Designing a minibinder against the ATP-cone domain of Helicobacter pylori ribonucleotide reductase

The binder covers a largely nonpolar stretch of helix surface on the target, together with an adjoining loop that mixes isoleucines with aspartates. The target is the ATP-cone domain of ribonucleoside-diphosphate reductase subunit alpha from Helicobacter pylori, and the 82-residue binder meets it with two helices.

Target sequence: ITVVKRNGRIEPLDITKIQKYTKDATDNLEGVSQSELEVDARLQFRDKITTEEIQQTLIKTAVDKIDIDTPNWSFVASRLFLYDLYHKVSG

Starting binder: SEKKALLKAIEKGLEFAAIIAKKFDDLRAKLRRRAREAEDDDDDEDEEEEAEEMEKAIEKIADKIVDILAGAAEKLIAKLDD

Predicted structure:
Amino acid sequence: ITVVKRNGRIEPLDITKIQKYTKDATDNLEGVSQSELEVDARLQFRDKITTEEIQQTLIKTAVDKIDIDTPNWSFVASRLFLYDLYHKVSG
Amino acid sequence: SEKKALLKAIEKGLEFAAIIAKKFDDLRAKLRRRAREAEDDDDDEDEEEEAEEMEKAIEKIADKIVDILAGAAEKLIAKLDD
Repeated sequence: ITVVKRNGRIEPLDITKIQKYTKDATDNLEGVSQSELEVDARLQFRDKITTEEIQQTLIKTAVDKIDIDTPNWSFVASRLFLYDLYHKVSG
Repeated sequence: SEKKALLKAIEKGLEFAAIIAKKFDDLRAKLRRRAREAEDDDDDEDEEEEAEEMEKAIEKIADKIVDILAGAAEKLIAKLDD
């Protein structure tokens, strides 16, 4: 799977960058799993995915996992959302 | 330009908060249906009690999420007033 950067360059998907976000987002939360988030999100990745689409997919995947038995996914989704939001405002 | 980005970020934060609130409303509704069905069976008193405890835990989590997202929005609004 390749990623389309904002400047139009096409690069291989860099899993280590994604894992930094997902590790921080799932840190110290019961009932959630960094691996589960990454596996389920990657199933939705397609070739030529943009960095924006990767971020939105991670957020959506976490939101979709919010359920009766696993409500702490709400913290995961919120952390991912705010991290992306603050990056966009650069401030 | 900087203020436009902050306003858009505040709007997106509020939209996300609404999505999360709706999710928690749906979870509470699901738990209430489950409790009604257990009551109708009369065989599952423990399951009904467990559902009530889960609803309380879910409400506490929802309150914390709302506080987190509202706090983020307040910080962005404060930047607009600078």

Every structure and every effect on binding described here is computed, and none is measured. Each mutant is made from the running best and compared with it, beginning with the starting binder. Mutations are always in the binder.

1. What happens when Lys64, in the second helix, goes to Trp? Predicted binding is greatly reduced. The lysine lies against the target's Phe75, whereas the mutant cannot be placed on the target with any confidence. An aromatic ring might seem a natural partner for phenylalanine, but tryptophan may be too bulky and rigid to replace a flexible chain here.

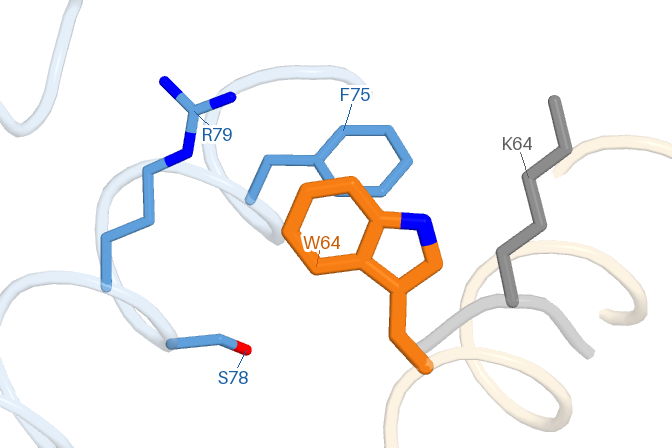
Lys64 to Trp, overlaid on the earlier pose near the target's Phe75, Ser78 and Arg79, with the old side chain gray, the new one orange and target residues blue. Throughout, dashed lines are the polar contacts of just the one model drawn; a bond that most other predictions lack is treated as absent in the text.

2. How does the binder fare with Phe16 to Tyr, Leu69 to Tyr and Leu76 to Lys? It is a much poorer predicted binder, with no reliable docking. Beforehand, Phe16 sits among the target's Val63, Ala77, Ser78 and Phe81, Leu69 meets the target's Leu82, and Leu76 grazes its Leu85. Each mutation brings a polar group to mostly greasy surroundings, so any of them could be responsible.

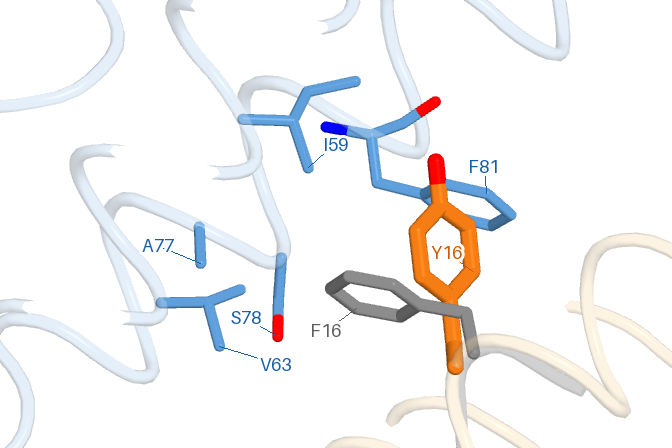
Phe16 to Tyr, overlaid on the earlier pose among the target's Val63, Ala77, Ser78 and Phe81.

3. What about Ala5 to Ile, near the start of the first helix? The modelled interface improves, and this mutant becomes the running best. The alanine only brushes the target's Val89, and the isoleucine brushes both Lys88 and Val89. Elsewhere, the binder's Ile58 gains contact with the target's Ile68, and its Leu76 with Val89. The larger nonpolar side chain may help seat the binder, although its own light contacts explain little.

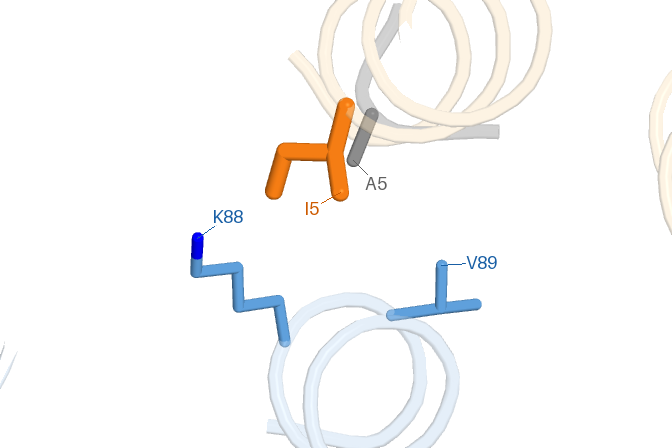
Ala5 to Ile beside the target's Lys88 and Val89.

4. Where does Leu27 to Lys, further along the first helix, leave the design? It is predicted to impair binding severely. Leu27 rests on Asp67 and Ile68 in the target's loop, and with lysine the binder's position becomes uncertain. A positive charge near an aspartate looks attractive, but the likely cost is losing leucine's nonpolar fit against the isoleucine.

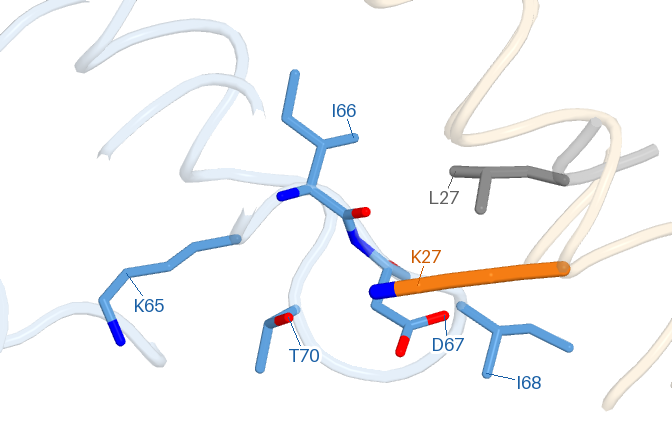
Leu27 to Lys, overlaid on the earlier pose beside the target's Ile66, Asp67 and Ile68.

5. What follows from Lys23 to Asn, Phe24 to Trp and Leu69 to Phe? The modelled interface deteriorates sharply, leaving no trustworthy arrangement. In the running best, Lys23 lies on the target's Val63 and Ile66, Phe24 on its Ser74, and Leu69 on its Leu82. One side chain shortens while two grow, so lost contact and crowding are both plausible, and this mutant cannot separate them.

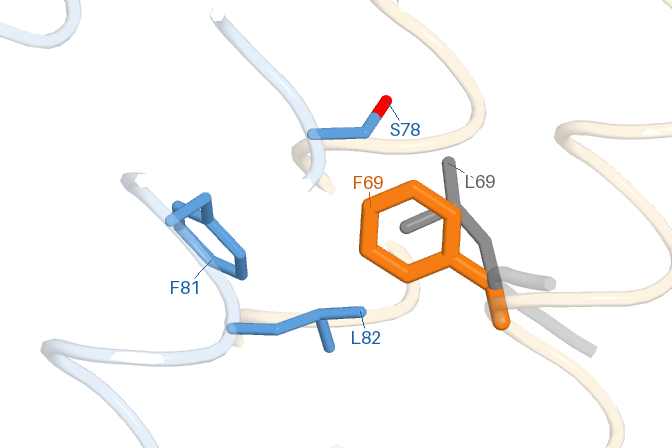
Leu69 to Phe near the target's Ser78, Phe81 and Leu82.

6. What is the effect of Leu6 to Met, Lys30 to Leu and Arg34 to Leu, all in the first helix? Predicted binding is reduced. Leu30 still touches the target's Ile68 but cannot make the lysine's salt bridge to Asp67. Met6 gives up contact with the target's Val89, and both Leu34 and the unchanged Ile58 lose its Ile68, while Phe16 gains its Val63. The missing salt bridge is a reasonable suspect, though only one of several.

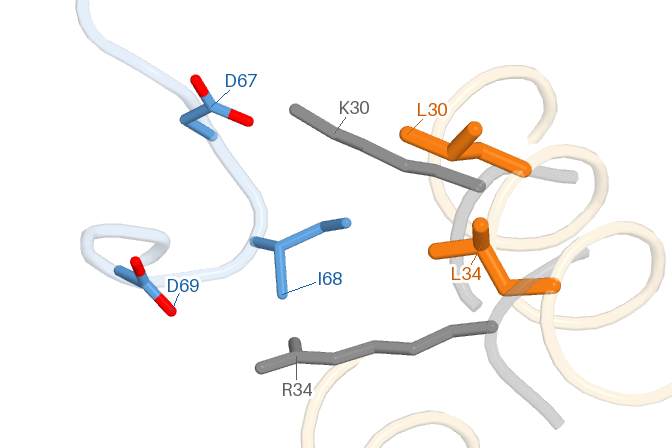
Lys30 to Leu and Arg34 to Leu beside the target's Asp67, Ile68 and Asp69.

7. What does Lys23 to His do on its own? The mutant is a far poorer predicted binder. Lysine stretches across the target's Val63 and Ile66, while the histidine version finds no dependable position on the target. A short, polar ring probably cannot imitate the long run of methylene groups that lets lysine lie on a nonpolar surface.

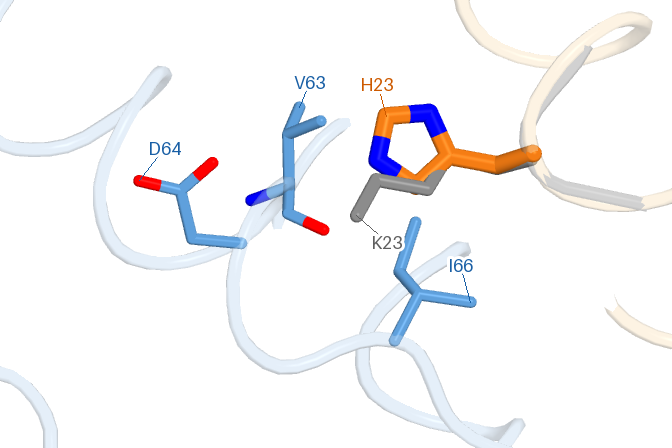
Lys23 to His near the target's Val63, Asp64 and Ile66.

8. How do Ile5 to Thr, Lys23 to Val and Met54 to Ile work out together? They are predicted to impair binding. Thr5 grazes the target's Lys88 and Val89 much as isoleucine does. Val23 keeps the target's Ile66 but misses Val63, and Ile54 only skims the target's Ile68, on which methionine rests. The binder's Ile58 also loses the target's Pro71. Shorter reach at positions 23 and 54 may contribute, but no mutation is tested alone.

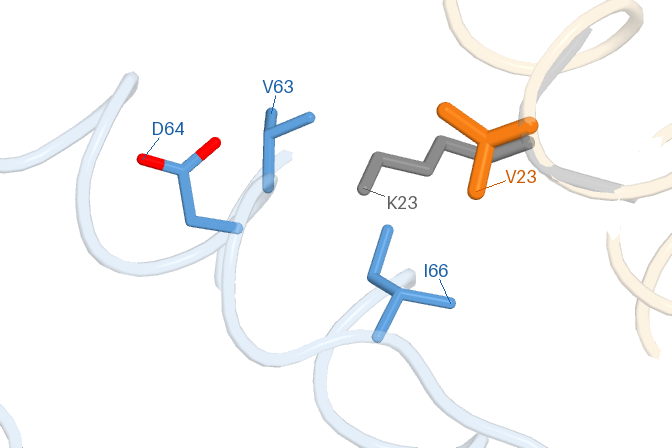
Lys23 to Val near the target's Val63, Asp64 and Ile66.

9. And Leu6 to Ser, with nothing else changed? Predicted binding is strongly reduced. Leucine leans on the target's Val89, whereas serine holds no lasting contact, and far along the interface the binder's Ile58 loses the target's Pro71. Removing a nonpolar contact at one end may shift the whole binder, and serine is also less suited to a helix.

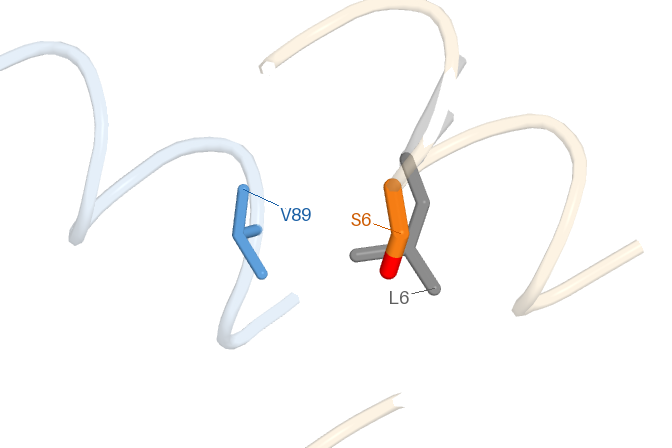
Leu6 to Ser beside the target's Val89.

10. What comes of Gly13 to Val, in the first helix? This is a better predicted binder, and it takes over as the running best. Glycine scarcely reaches the target's Phe81, but valine presses against the ring, and the neighbouring Lys12 now meets the target's Phe81 and Leu85. The likely explanation is that a modest nonpolar side chain fills space that glycine leaves empty.

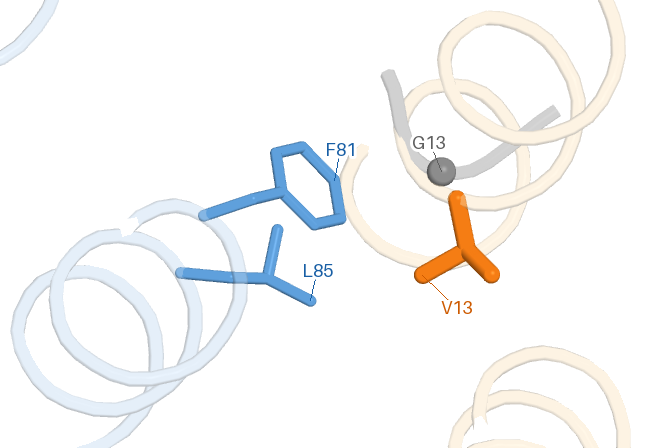
Gly13 to Val beside the target's Phe81 and Leu85.

11. How does the interface respond to Ile65 to Thr, in the second helix? Predicted binding is essentially unchanged, so the running best stays. Isoleucine touches the target's Ser74 and Phe75, while threonine drops Phe75 and adds a hydrogen bond to Ser74. The binder's Phe16 gains the target's Ile59 and Val63, and its Phe24 gains Ile66, but Lys12 loses the target's Phe81 and Leu27 its Ile68. These gains and losses appear to cancel.

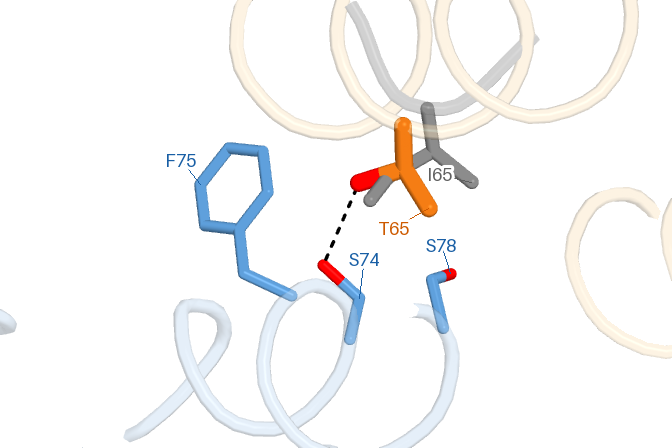
Ile65 to Thr near the target's Ser74, Phe75 and Ser78.

12. What if Ala9 to Val, Phe16 to Tyr and Lys23 to Val are combined? The modelled interface deteriorates badly, and the docking is no longer reliable. Before the change, Ala9 sits on the target's Leu85, Phe16 on its Ala77, Ser78 and Phe81, and Lys23 on its Val63 and Ile66. Both mutants carrying Tyr16 fare badly, perhaps because its hydroxyl is awkward to bury, but both carry other mutations too.

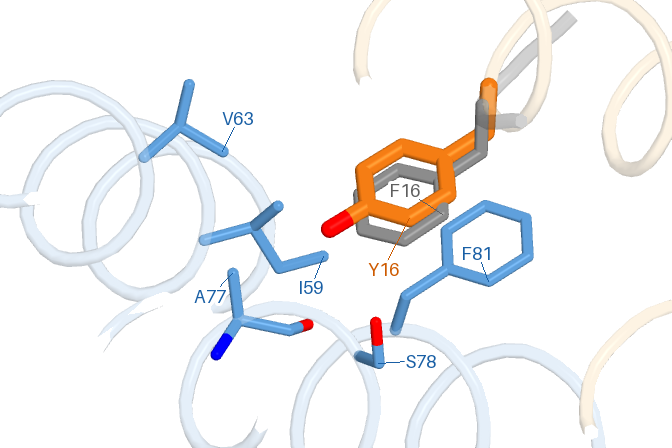
Phe16 to Tyr among the target's Val63, Ala77, Ser78 and Phe81.

13. What does the single mutation Phe16 to Glu bring? It is predicted to impair binding heavily. The ring's contacts with the target's Ala77, Ser78 and Phe81 give way to a complex too uncertain to interpret. This mostly nonpolar site presumably suits a hydrophobic ring and offers little to repay the cost of stripping water from a carboxylate.

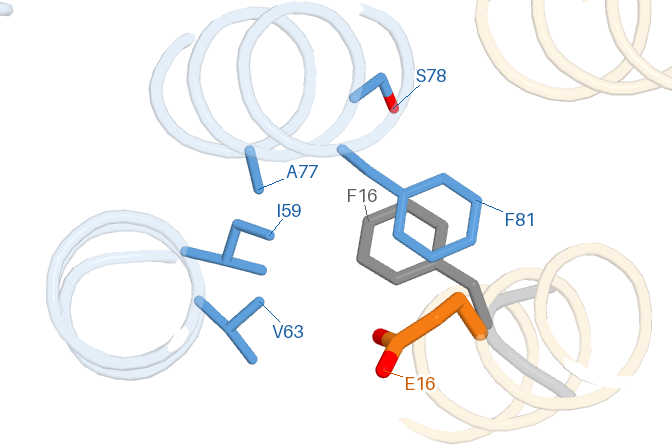
Phe16 to Glu with the target's Ile59, Val63, Ala77, Ser78 and Phe81.

14. How about Leu6 to Lys, Phe16 to Pro and Ile61 to Leu? The result is a much poorer predicted binder, with no well-defined place on the target. In the running best, Leu6 just reaches the target's Val89, Phe16 occupies its usual site, and Ile61 lies on the target's Pro71 and Phe75. Proline removes the aromatic ring and may distort the helix, yet the other mutations could matter as well.

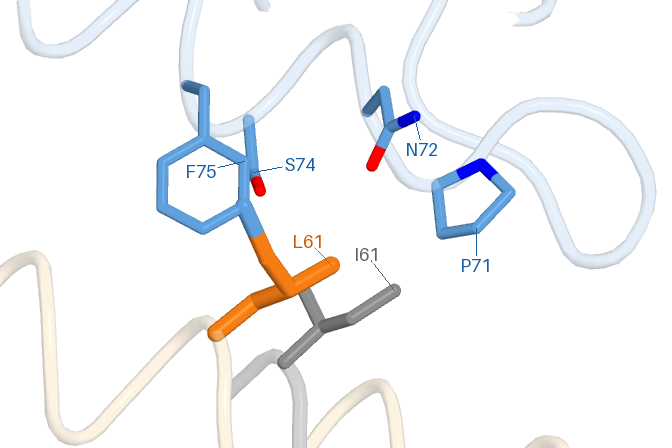
Ile61 to Leu near the target's Pro71, Ser74 and Phe75.

15. What do Ala9 to Pro, Phe24 to Leu and Ile58 to Val produce? Predicted binding is greatly reduced. Pro9 keeps the target's Leu85 and adds Val89, Leu24 keeps its Ser74, and Val58 keeps its Pro71 but loses Ile68. The binder's Phe16 and Leu69 gain contacts, while Lys12 leaves the target's Phe81 and Leu85, and the salt bridge from Lys30 to the target's Asp67 breaks. A helix strained by proline could be involved, though that is not isolated.

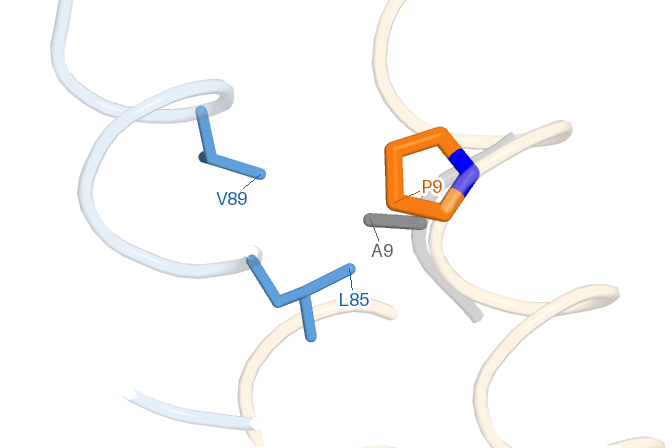
Ala9 to Pro beside the target's Leu85 and Val89.

16. What happens with Ile61 to Leu by itself? The modelled interface deteriorates markedly. Both residues touch the target's Pro71 and Phe75, so the contacts do not explain the result. The two are isomers, which suggests that the position of the branch matters here. This mutation alone might account for much of the loss in mutant 14.

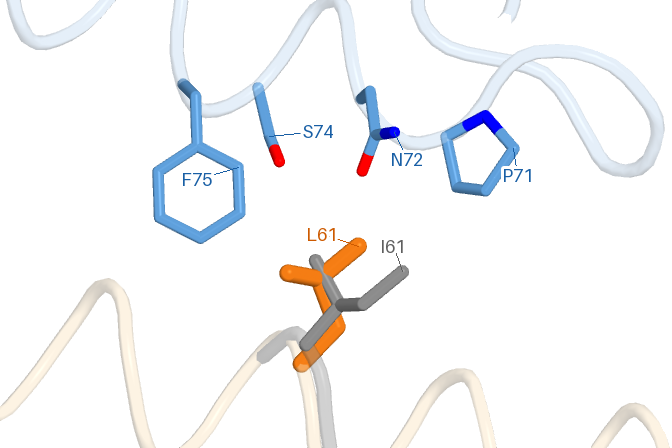
Ile61 to Leu with the target's Pro71, Asn72, Ser74 and Phe75.

17. How does Ile58 to Lys, in the second helix, turn out? It makes a poorer predicted binder. Lysine retains the contacts with the target's Ile68 and Pro71 and adds a hydrogen bond to the backbone of that Ile68. The binder's Leu69 gains the target's Leu82, while Arg34 loses the target's Ile68. The new bond may not repay placing a charge against nonpolar residues.

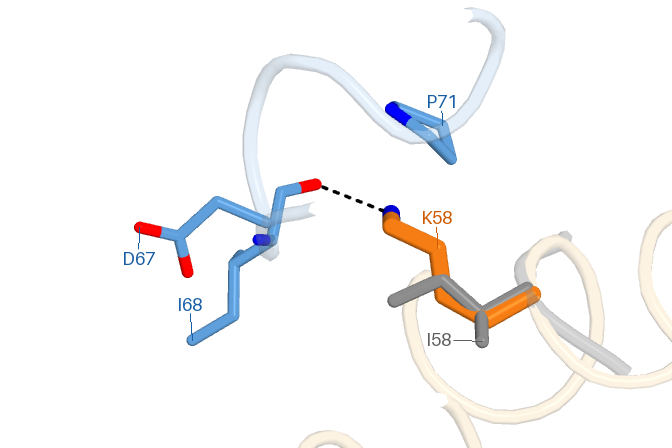
Ile58 to Lys beside the target's Asp67, Ile68 and Pro71.

18. What results from Lys12 to Ala, Lys30 to Arg and Ile58 to Leu? Predicted binding is improved, and all three are carried forward. Ala12 only grazes the target's Phe81 and Leu85, but it removes a positive charge close to the target's Lys88. Arg30 preserves the salt bridge to the target's Asp67 and the contact with its Ile68. Leu58 keeps the target's Pro71 but, along with Arg34, lets go of its Ile68. The binder's Val13, Phe16 and Phe24 gain the target's Leu85, Val63 and Ile66, respectively. Relief of charge repulsion is plausible, but no single mutation can take the credit.

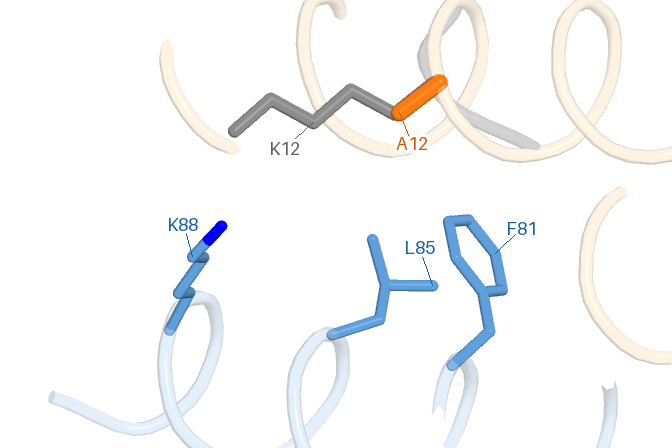
Lys12 to Ala near the target's Phe81, Leu85 and Lys88.

Mutant 18 is the best design overall, a far better predicted binder than the start, with a confidently modelled interface. It carries Ala5 to Ile, Lys12 to Ala, Gly13 to Val, Lys30 to Arg and Ile58 to Leu.

Final binder: SEKKILLKAIEAVLEFAAIIAKKFDDLRARLRRRAREAEDDDDDEDEEEEAEEMEKALEKIADKIVDILAGAAEKLIAKLDD

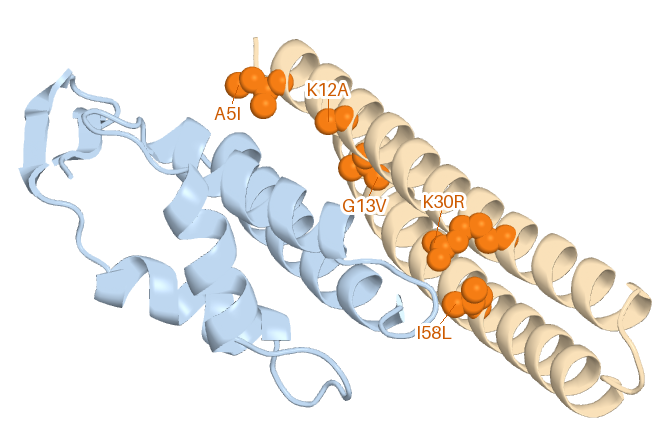
The whole final complex, with the target pale blue, the binder pale orange and the side chains that differ from the start as orange spheres.

So what does this target want from a binder? The predictions favor closely fitted nonpolar side chains along its helices. The binder's Phe16 lies among the target's Ile59, Val63, Ala77, Ser78 and Phe81, with Val13 on the target's Phe81 and Leu85, Ala9 on its Leu85 and Ile5 on its Val89. From the second helix, Ile61, Lys64, Ile65 and Ile68 surround the target's Phe75, Leu58 meets its Pro71, and Leu69 and Ala72 cover its Leu82. At the target's loop, the favored design supplies hydrophobic Phe24, Leu27, Leu31 and Met54, plus a positive residue at position 30 to pair with the target's Asp67.

The predictions also favor keeping the binder's Leu6 and Lys23, although neither is a main contact in the final model, and possibly leaving position 12 uncharged. Threonine is tolerated at 65. They argue against a charge at binder positions 16, 27 or 58, tryptophan at 64 and even leucine at 61, and, less certainly, against proline within the first helix.